The starting design is a 66-residue minibinder that rests two helices and their connecting loop against a bacterial NADAR domain-containing protein. All structures and binding outcomes here are computed, not measured.

Target sequence: MAIYFYSSREKPYGCFSNFSAHGLTLDGVWWPTSEHYFQAQKFVGTPHADQIRQVKLPKDAARLGRQRTRPLRPDWEAVKDDVMRQAVLCKFETHADIQDILLSTGNQDLVENAPGDYYWGCGQNGTGKNMLGKILMEVRERLRAG

Starting binder: KLSPAELEELDEAEDDAWDAFEEEFGSMEGLFRIDDPGEVLKVFSDFGFKSPAYQRWKEVYDRFYA

In silico complex, binder last:
Amino acid sequence: MAIYFYSSREKPYGCFSNFSAHGLTLDGVWWPTSEHYFQAQKFVGTPHADQIRQVKLPKDAARLGRQRTRPLRPDWEAVKDDVMRQAVLCKFETHADIQDILLSTGNQDLVENAPGDYYWGCGQNGTGKNMLGKILMEVRERLRAG
Amino acid sequence: KLSPAELEELDEAEDDAWDAFEEEFGSMEGLFRIDDPGEVLKVFSDFGFKSPAYQRWKEVYDRFYA
């Protein structure tokens, strides 16, 4: 049976959301959520990355991340999966309580129930790529082995 | 290719539309990763989103992409 997750406010799987309040440190820099990190990497090497890190809410980080007047890194489409992998791995390595939740899912499929997101989530009618769910399952296996 | 001013107009209208969308349908955490205006239009259409903010965004969208 697949596990569907969406809102960071849901229990027990809200921690799978990039909006969950589980901060992480990557390359010596602290990020309030994995969403802050993900969105900021779009603009690495510019002041916009730090601006995104400093907003309070992950929805504001996402709002800044979609602004088309900011210079998106030219390789974004090539790196975005690895950026998400790095963020998710670090998040679940950092917080033992959510690591236990992730490991408790055994071998069940994890699906981000995001009806409008065909890349990271399931999209409408379940036809999306579910890349966030796939990355969570990959991180689950890495943590089980390590 | 949109100018910086045109991109700003689209971004501003889109931010207003998303704010109204959240008020009507609740927080949609996964939808904030949708950057392409055509995908935004699909979401608004699929949810039946109809408001003054949607109408203003759609007018801007149609000027640039229709």

The binder's first helix turns acidic side chains toward target Lys59, Arg63, Arg66 and Arg68. Its loop sets Glu29 against target Ser8 and Ser17, Phe32 against target Phe19, and Arg33 against target Glu112 and Trp120. Its second helix lies over target Pro115 and Gly116.

In round 1, the D11L change seems to hurt predicted binding badly. Binder Asp11 lies against target Gln67 and Arg68, forming a salt bridge with the arginine and a hydrogen bond to its backbone. A leucine side chain can do neither, which may be why the variant cannot be placed reliably on the target.

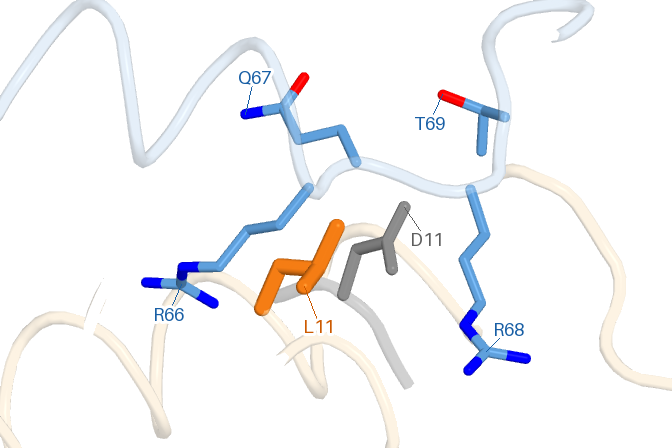
D11L beside target Arg66, Gln67, Arg68 and Thr69, with the old side chain gray, the new one orange and target residues blue. Each close-up shows one of several predicted models, with close polar atoms joined by dashes; the text follows the consensus of the predictions, so the two can differ.

In round 2, D46L is predicted to be favorable for binding. Binder Asp46 only grazes target Gln124, whereas leucine settles against both Gln124 and Pro115. A nonpolar side chain probably suits the proline ring better, outweighing a lost contact between binder Lys42 and target Tyr118. This variant becomes the parent sequence, the base for further changes.

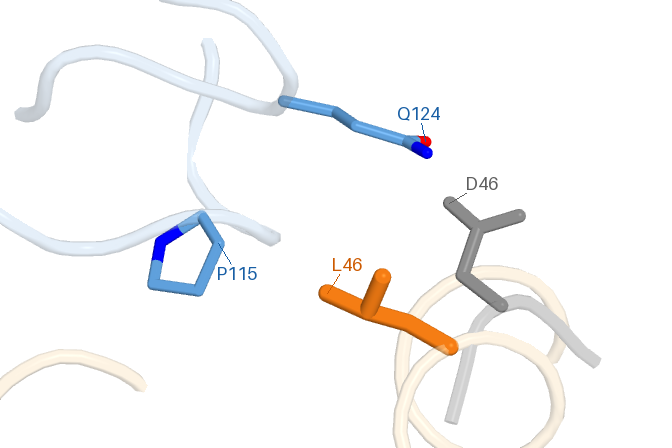
D46L with target Pro115 and Gln124.

In round 3, modelled affinity after V43S stands below that of the parent sequence. Binder Val43 rests on target Gly116, and serine trades that packing for a hydrogen bond to the glycine backbone. Target Arg66 also gains a salt bridge with binder Glu14 and loses touch with binder Asp35. The new polar contacts may not repay the lost packing, and the change is dropped.

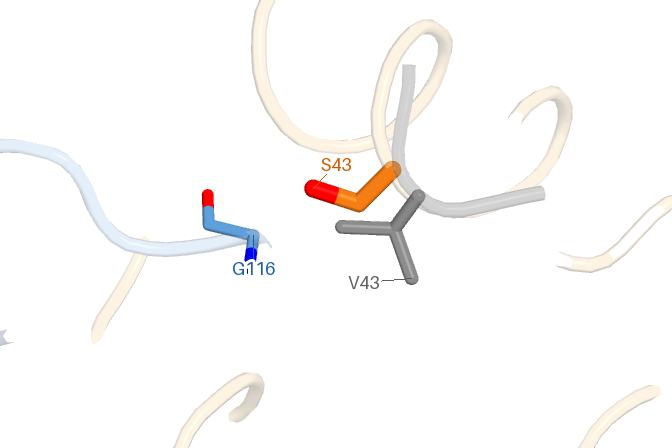
V43S with target Gly116.

In round 4, M28A presumably makes the binder superior to the parent sequence in predicted binding. Binder Met28 has no consistent contact in the parent, and alanine only brushes target Tyr6. Elsewhere, binder Ser27 gains a backbone hydrogen bond to that tyrosine, binder Leu31 meets target Ala114, and binder Asp19 pairs with target Lys59, while binder Phe32 and Asp35 lose some packing. The smaller side chain may let the loop seat better. M28A is carried forward.

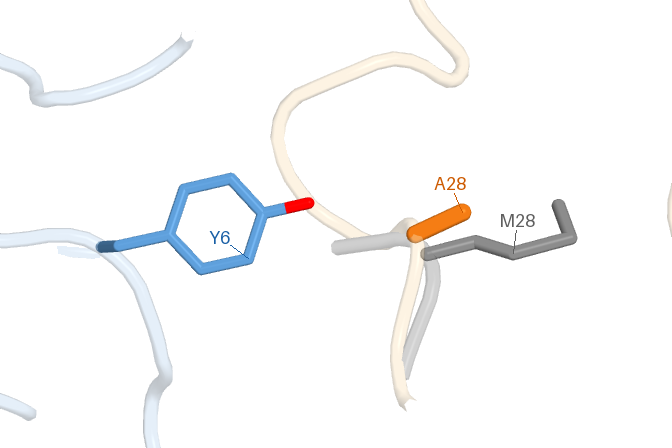
M28A with target Tyr6.

In round 5, the computed effect of L10M + E14R + E22W on binding, judged against the parent sequence, is a large reduction. Binder Glu14 and Glu22 give up salt bridges to target Arg68 and Lys59. The new Arg14 bonds to the backbone of target Arg66 but brings like charges together, while the new Trp22 leans on target Phe19 and Lys59. Binder Met10 scarcely reaches target Arg68, where leucine sat closely, and binder Asp11 and Asp19 lose salt bridges too. Poorer charge matching is the likely cause, though no single change is isolated.

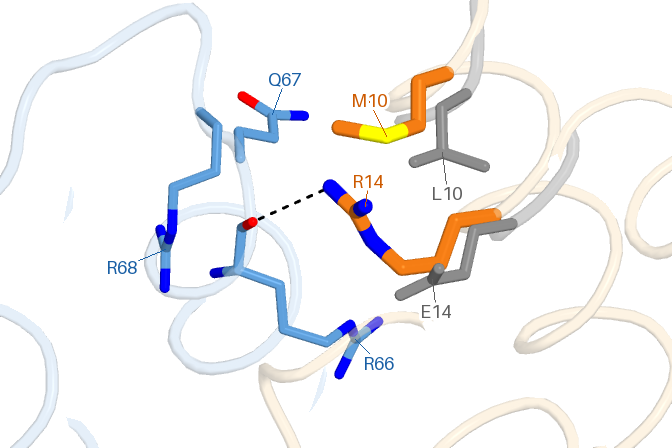
E14R and L10M with target Arg66, Gln67 and Arg68.

In round 6, the predicted outcome of F47Y is no real change in binding. Either ring only skims target Pro115, with tyrosine also brushing Gly116, and binder Leu31 slips off target Ala114. The added hydroxyl apparently finds no partner, and the parent sequence stays.

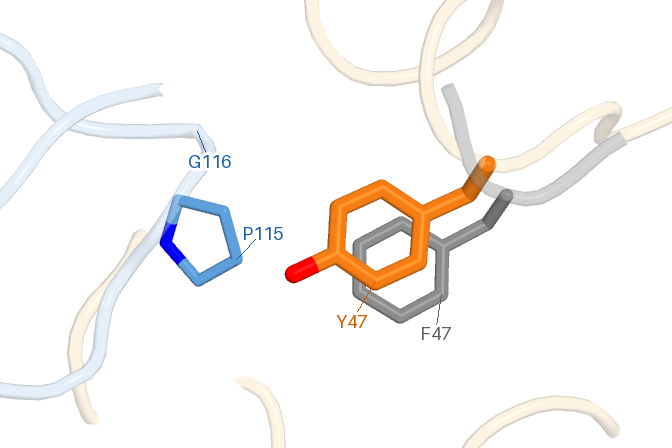
F47Y with target Pro115 and Gly116.

In round 7, the A28L + E29D + E39S changes seem to hurt modelled binding severely. Binder Asp29 keeps glutamate's hydrogen bonds to target Ser8 and Ser17 but no longer fits closely against Ser8. Binder Leu28 presses on target Tyr6, and binder position 39 has no stable contact either way. Binder Gly30, Leu31 and Asp19 lose their respective links to target Tyr6, Ala114 and Lys59. The shorter acid, its bulkier neighbor or both may shift the loop.

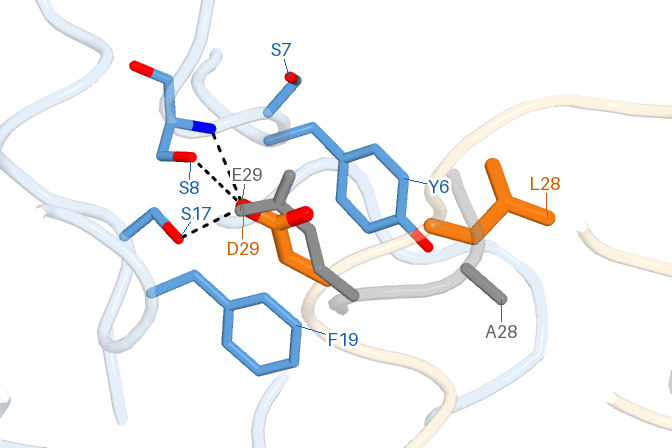
E29D and A28L with target Tyr6, Ser7, Ser8, Ser17 and Phe19.

In round 8, E14D + E22G + E39Y is predicted to be strongly unfavorable for binding. In the parent, binder Glu14 and Glu22 pair with target Arg68 and Lys59, while binder Glu39 has no regular partner. The variant has no dependable placement, so its contacts are unknown. Glycine removes a charge and could loosen the first helix, but its share of the loss cannot be separated.

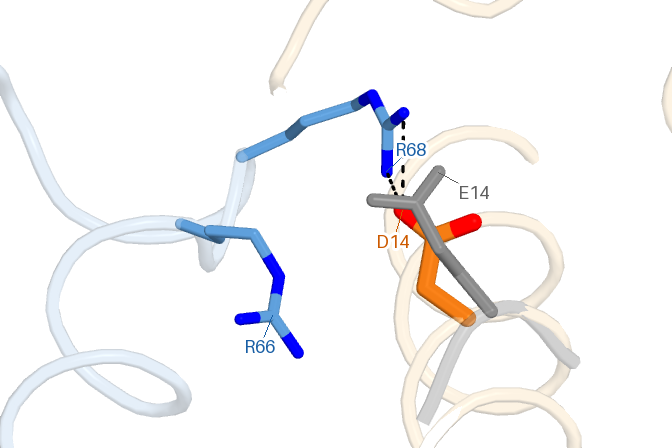
E14D with target Arg66 and Arg68.

In round 9, expected affinity after A28M + E29P + R33W stands far below that of the parent sequence. No convincing complex emerges. Proline cannot reproduce the side-chain hydrogen bonds of binder Glu29, and tryptophan cannot replace the salt bridges from binder Arg33 to target Glu112 and Asp117. Either loss could matter, as could the return of methionine at binder position 28.

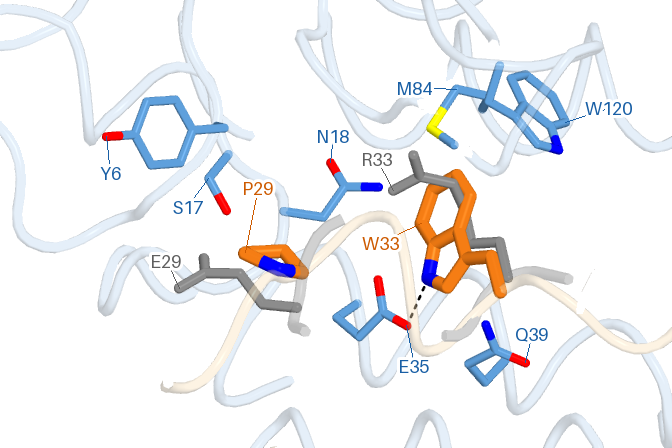
R33W and E29P with target residues including Tyr6, Ser17, Glu35 and Trp120.

In round 10, E8V + E29W + D36P presumably leaves the binder far inferior to the parent sequence in computed binding. Its position on the target becomes uncertain. In the parent, binder Glu8 and Asp36 only graze target Thr69 and Arg68, whereas binder Glu29 is hydrogen-bonded to target Ser8 and Ser17. A bulky indole at that polar site is a plausible cause, although proline might also distort the loop.

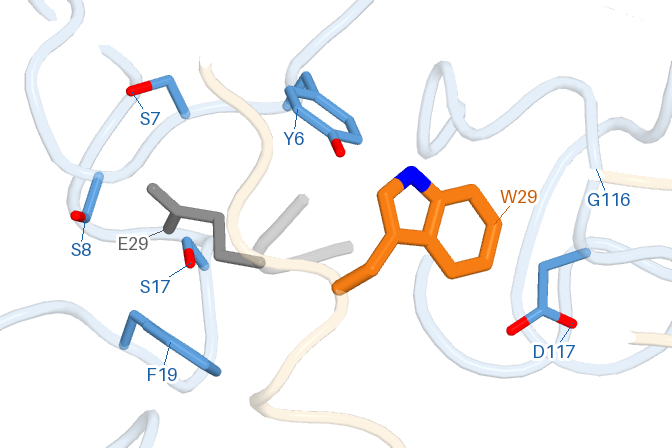
E29W laid onto the earlier design's pose, with target residues including Tyr6, Ser8, Ser17 and Phe19.

In round 11, the predicted effect of A66S on binding, judged against the parent sequence, is neutral. This is the binder's C-terminal residue, and neither alanine nor serine holds a contact with the target. The change is not kept.

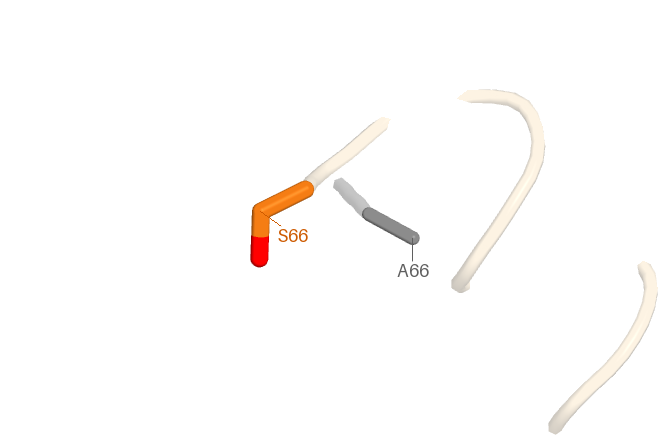
A66S, with no target residue near enough to draw.

In round 12, the modelled outcome of P4H + V43S + F47Y is a gain in binding. Binder His4 rests against target Thr69, which proline hardly reached. Binder Ser43 now keeps close contact with target Gly116 as well as bonding to its backbone, while binder Tyr47 remains peripheral. Binder Arg33 swaps target Asp117 for Glu35 as a partner, and binder Leu31 leaves target Ala114. Alone, on earlier parents, V43S was predicted to hurt and F47Y to do nothing, so His4 may contribute, but it is not tested separately. All three changes enter the parent sequence.

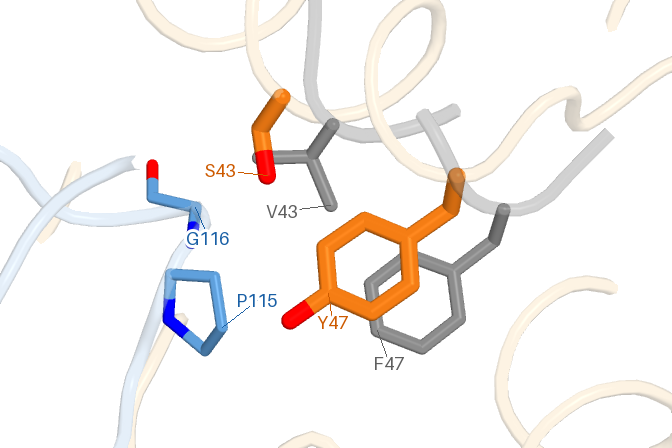
V43S and F47Y with target Pro115 and Gly116.

In round 13, the E14D change seems to hurt predicted binding. Binder Asp14 keeps the salt bridge to target Arg68 and adds one to Arg66, yet binder Asp19 parts from target Arg63 and binder Pro37 from target Arg68. The shorter acid may rearrange these arginines at the expense of other contacts. Glutamate stays.

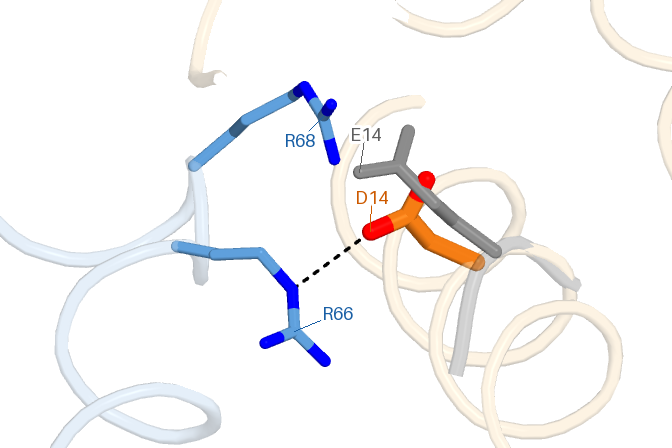
E14D with target Arg66 and Arg68.

In round 14, D11T is computed to be neutral for binding. Binder Thr11 loses the salt bridge to target Arg68 and the bond to Thr69, but still touches target Gln67 and bonds to the Arg68 backbone. Among other shifts, binder Leu7 reaches target Thr69 and binder Asp15 releases target Gln67. Set beside D11L, this suggests that a small hydrogen-bonding group matters more here than charge. The parent keeps aspartate.

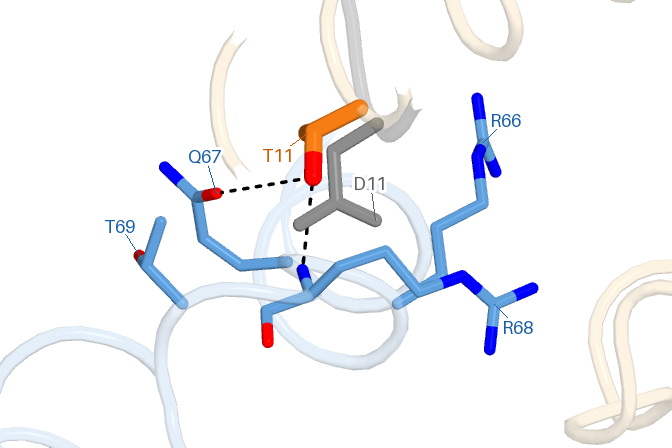
D11T with target Arg66, Gln67, Arg68 and Thr69.

In round 15, predicted affinity after F32L stands level with that of the parent sequence. Binder Phe32 nestles among target Phe19, Ala62 and Arg66. Leucine contacts target Phe19 and Lys59, and its backbone bonds to Arg66. Binder Arg33 regains target Asp117, while binder Gly30 loses its bond to target Tyr6. An aliphatic group appears sufficient, but the parent is unchanged.

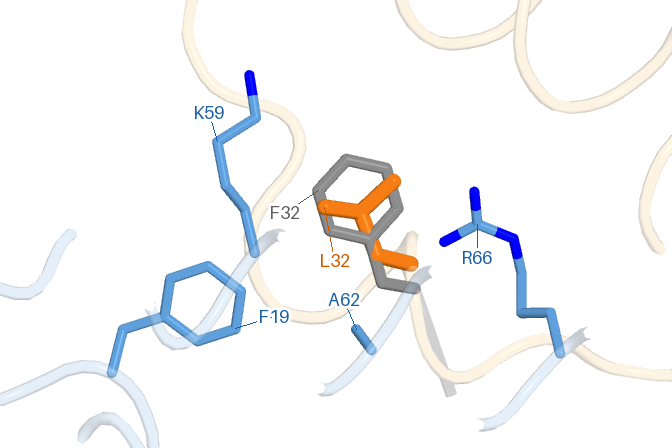
F32L with target Phe19, Lys59, Ala62 and Arg66.

In round 16, F32E presumably makes the binder inferior to the parent sequence in modelled binding. Glutamate still touches target Ala62 but loses Phe19 and Arg66, and forms no salt bridge despite the basic surroundings. Binder Gly30 loses its bond here too, as with the tolerated leucine, so lost hydrophobic contact is the likelier explanation. Phenylalanine stays.

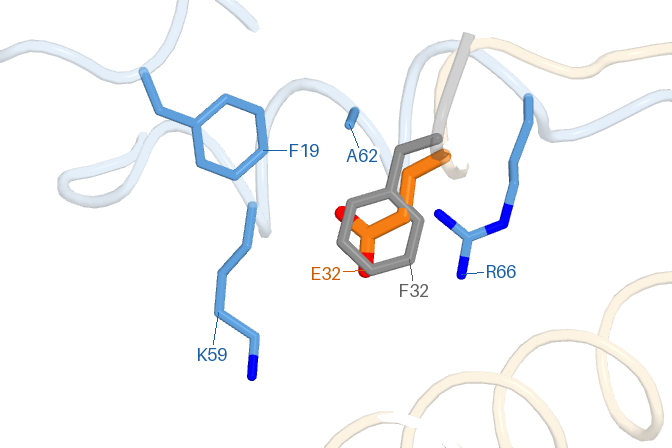
F32E with target Phe19, Lys59, Ala62 and Arg66.

The best design overall comes from round 12 and carries P4H + M28A + V43S + D46L + F47Y. It is predicted to bind far better than the start, with a confidently modelled interface.

Final binder: KLSHAELEELDEAEDDAWDAFEEEFGSAEGLFRIDDPGEVLKSFSLYGFKSPAYQRWKEVYDRFYA

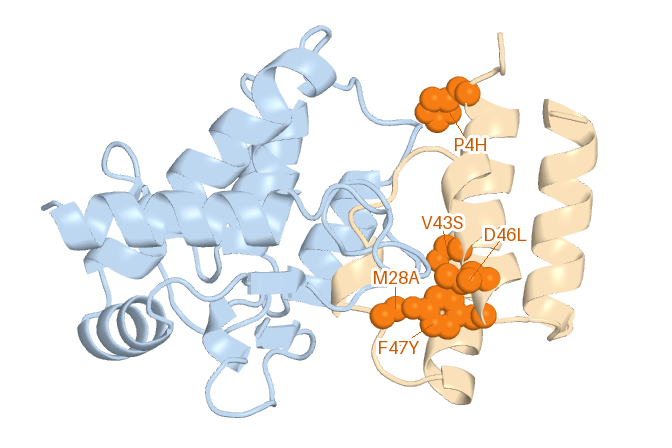
The whole final complex, with the target pale blue, the binder pale orange and side chains that differ from the start as orange spheres.

The predictions favor a binder whose first helix offers acids, Glu14, Asp15, Asp19 and Glu22, to the target's basic stretch from Lys59 to Arg68. Binder position 11 suits a small hydrogen-bonding residue, aspartate or threonine. In the binder's loop, they favor keeping Glu29 against the target serines, phenylalanine or leucine at 32 against target Phe19, and Arg33 among the target's acidic and aromatic residues, though positions 29 and 33 are only changed in combinations. Alanine is preferred at binder position 28, and leucine at 46 to cover target Pro115. Binder His4, Ser43 and Tyr47 are supported only as a set.

On the binder, the predictions argue against leucine at 11, a shortened acid at 14, glutamate at 32 and serine introduced alone at 43. Less directly, they warn against positive charge facing the target arginines, removing the acid at binder position 22, and shortening, stiffening or enlarging binder residue 29.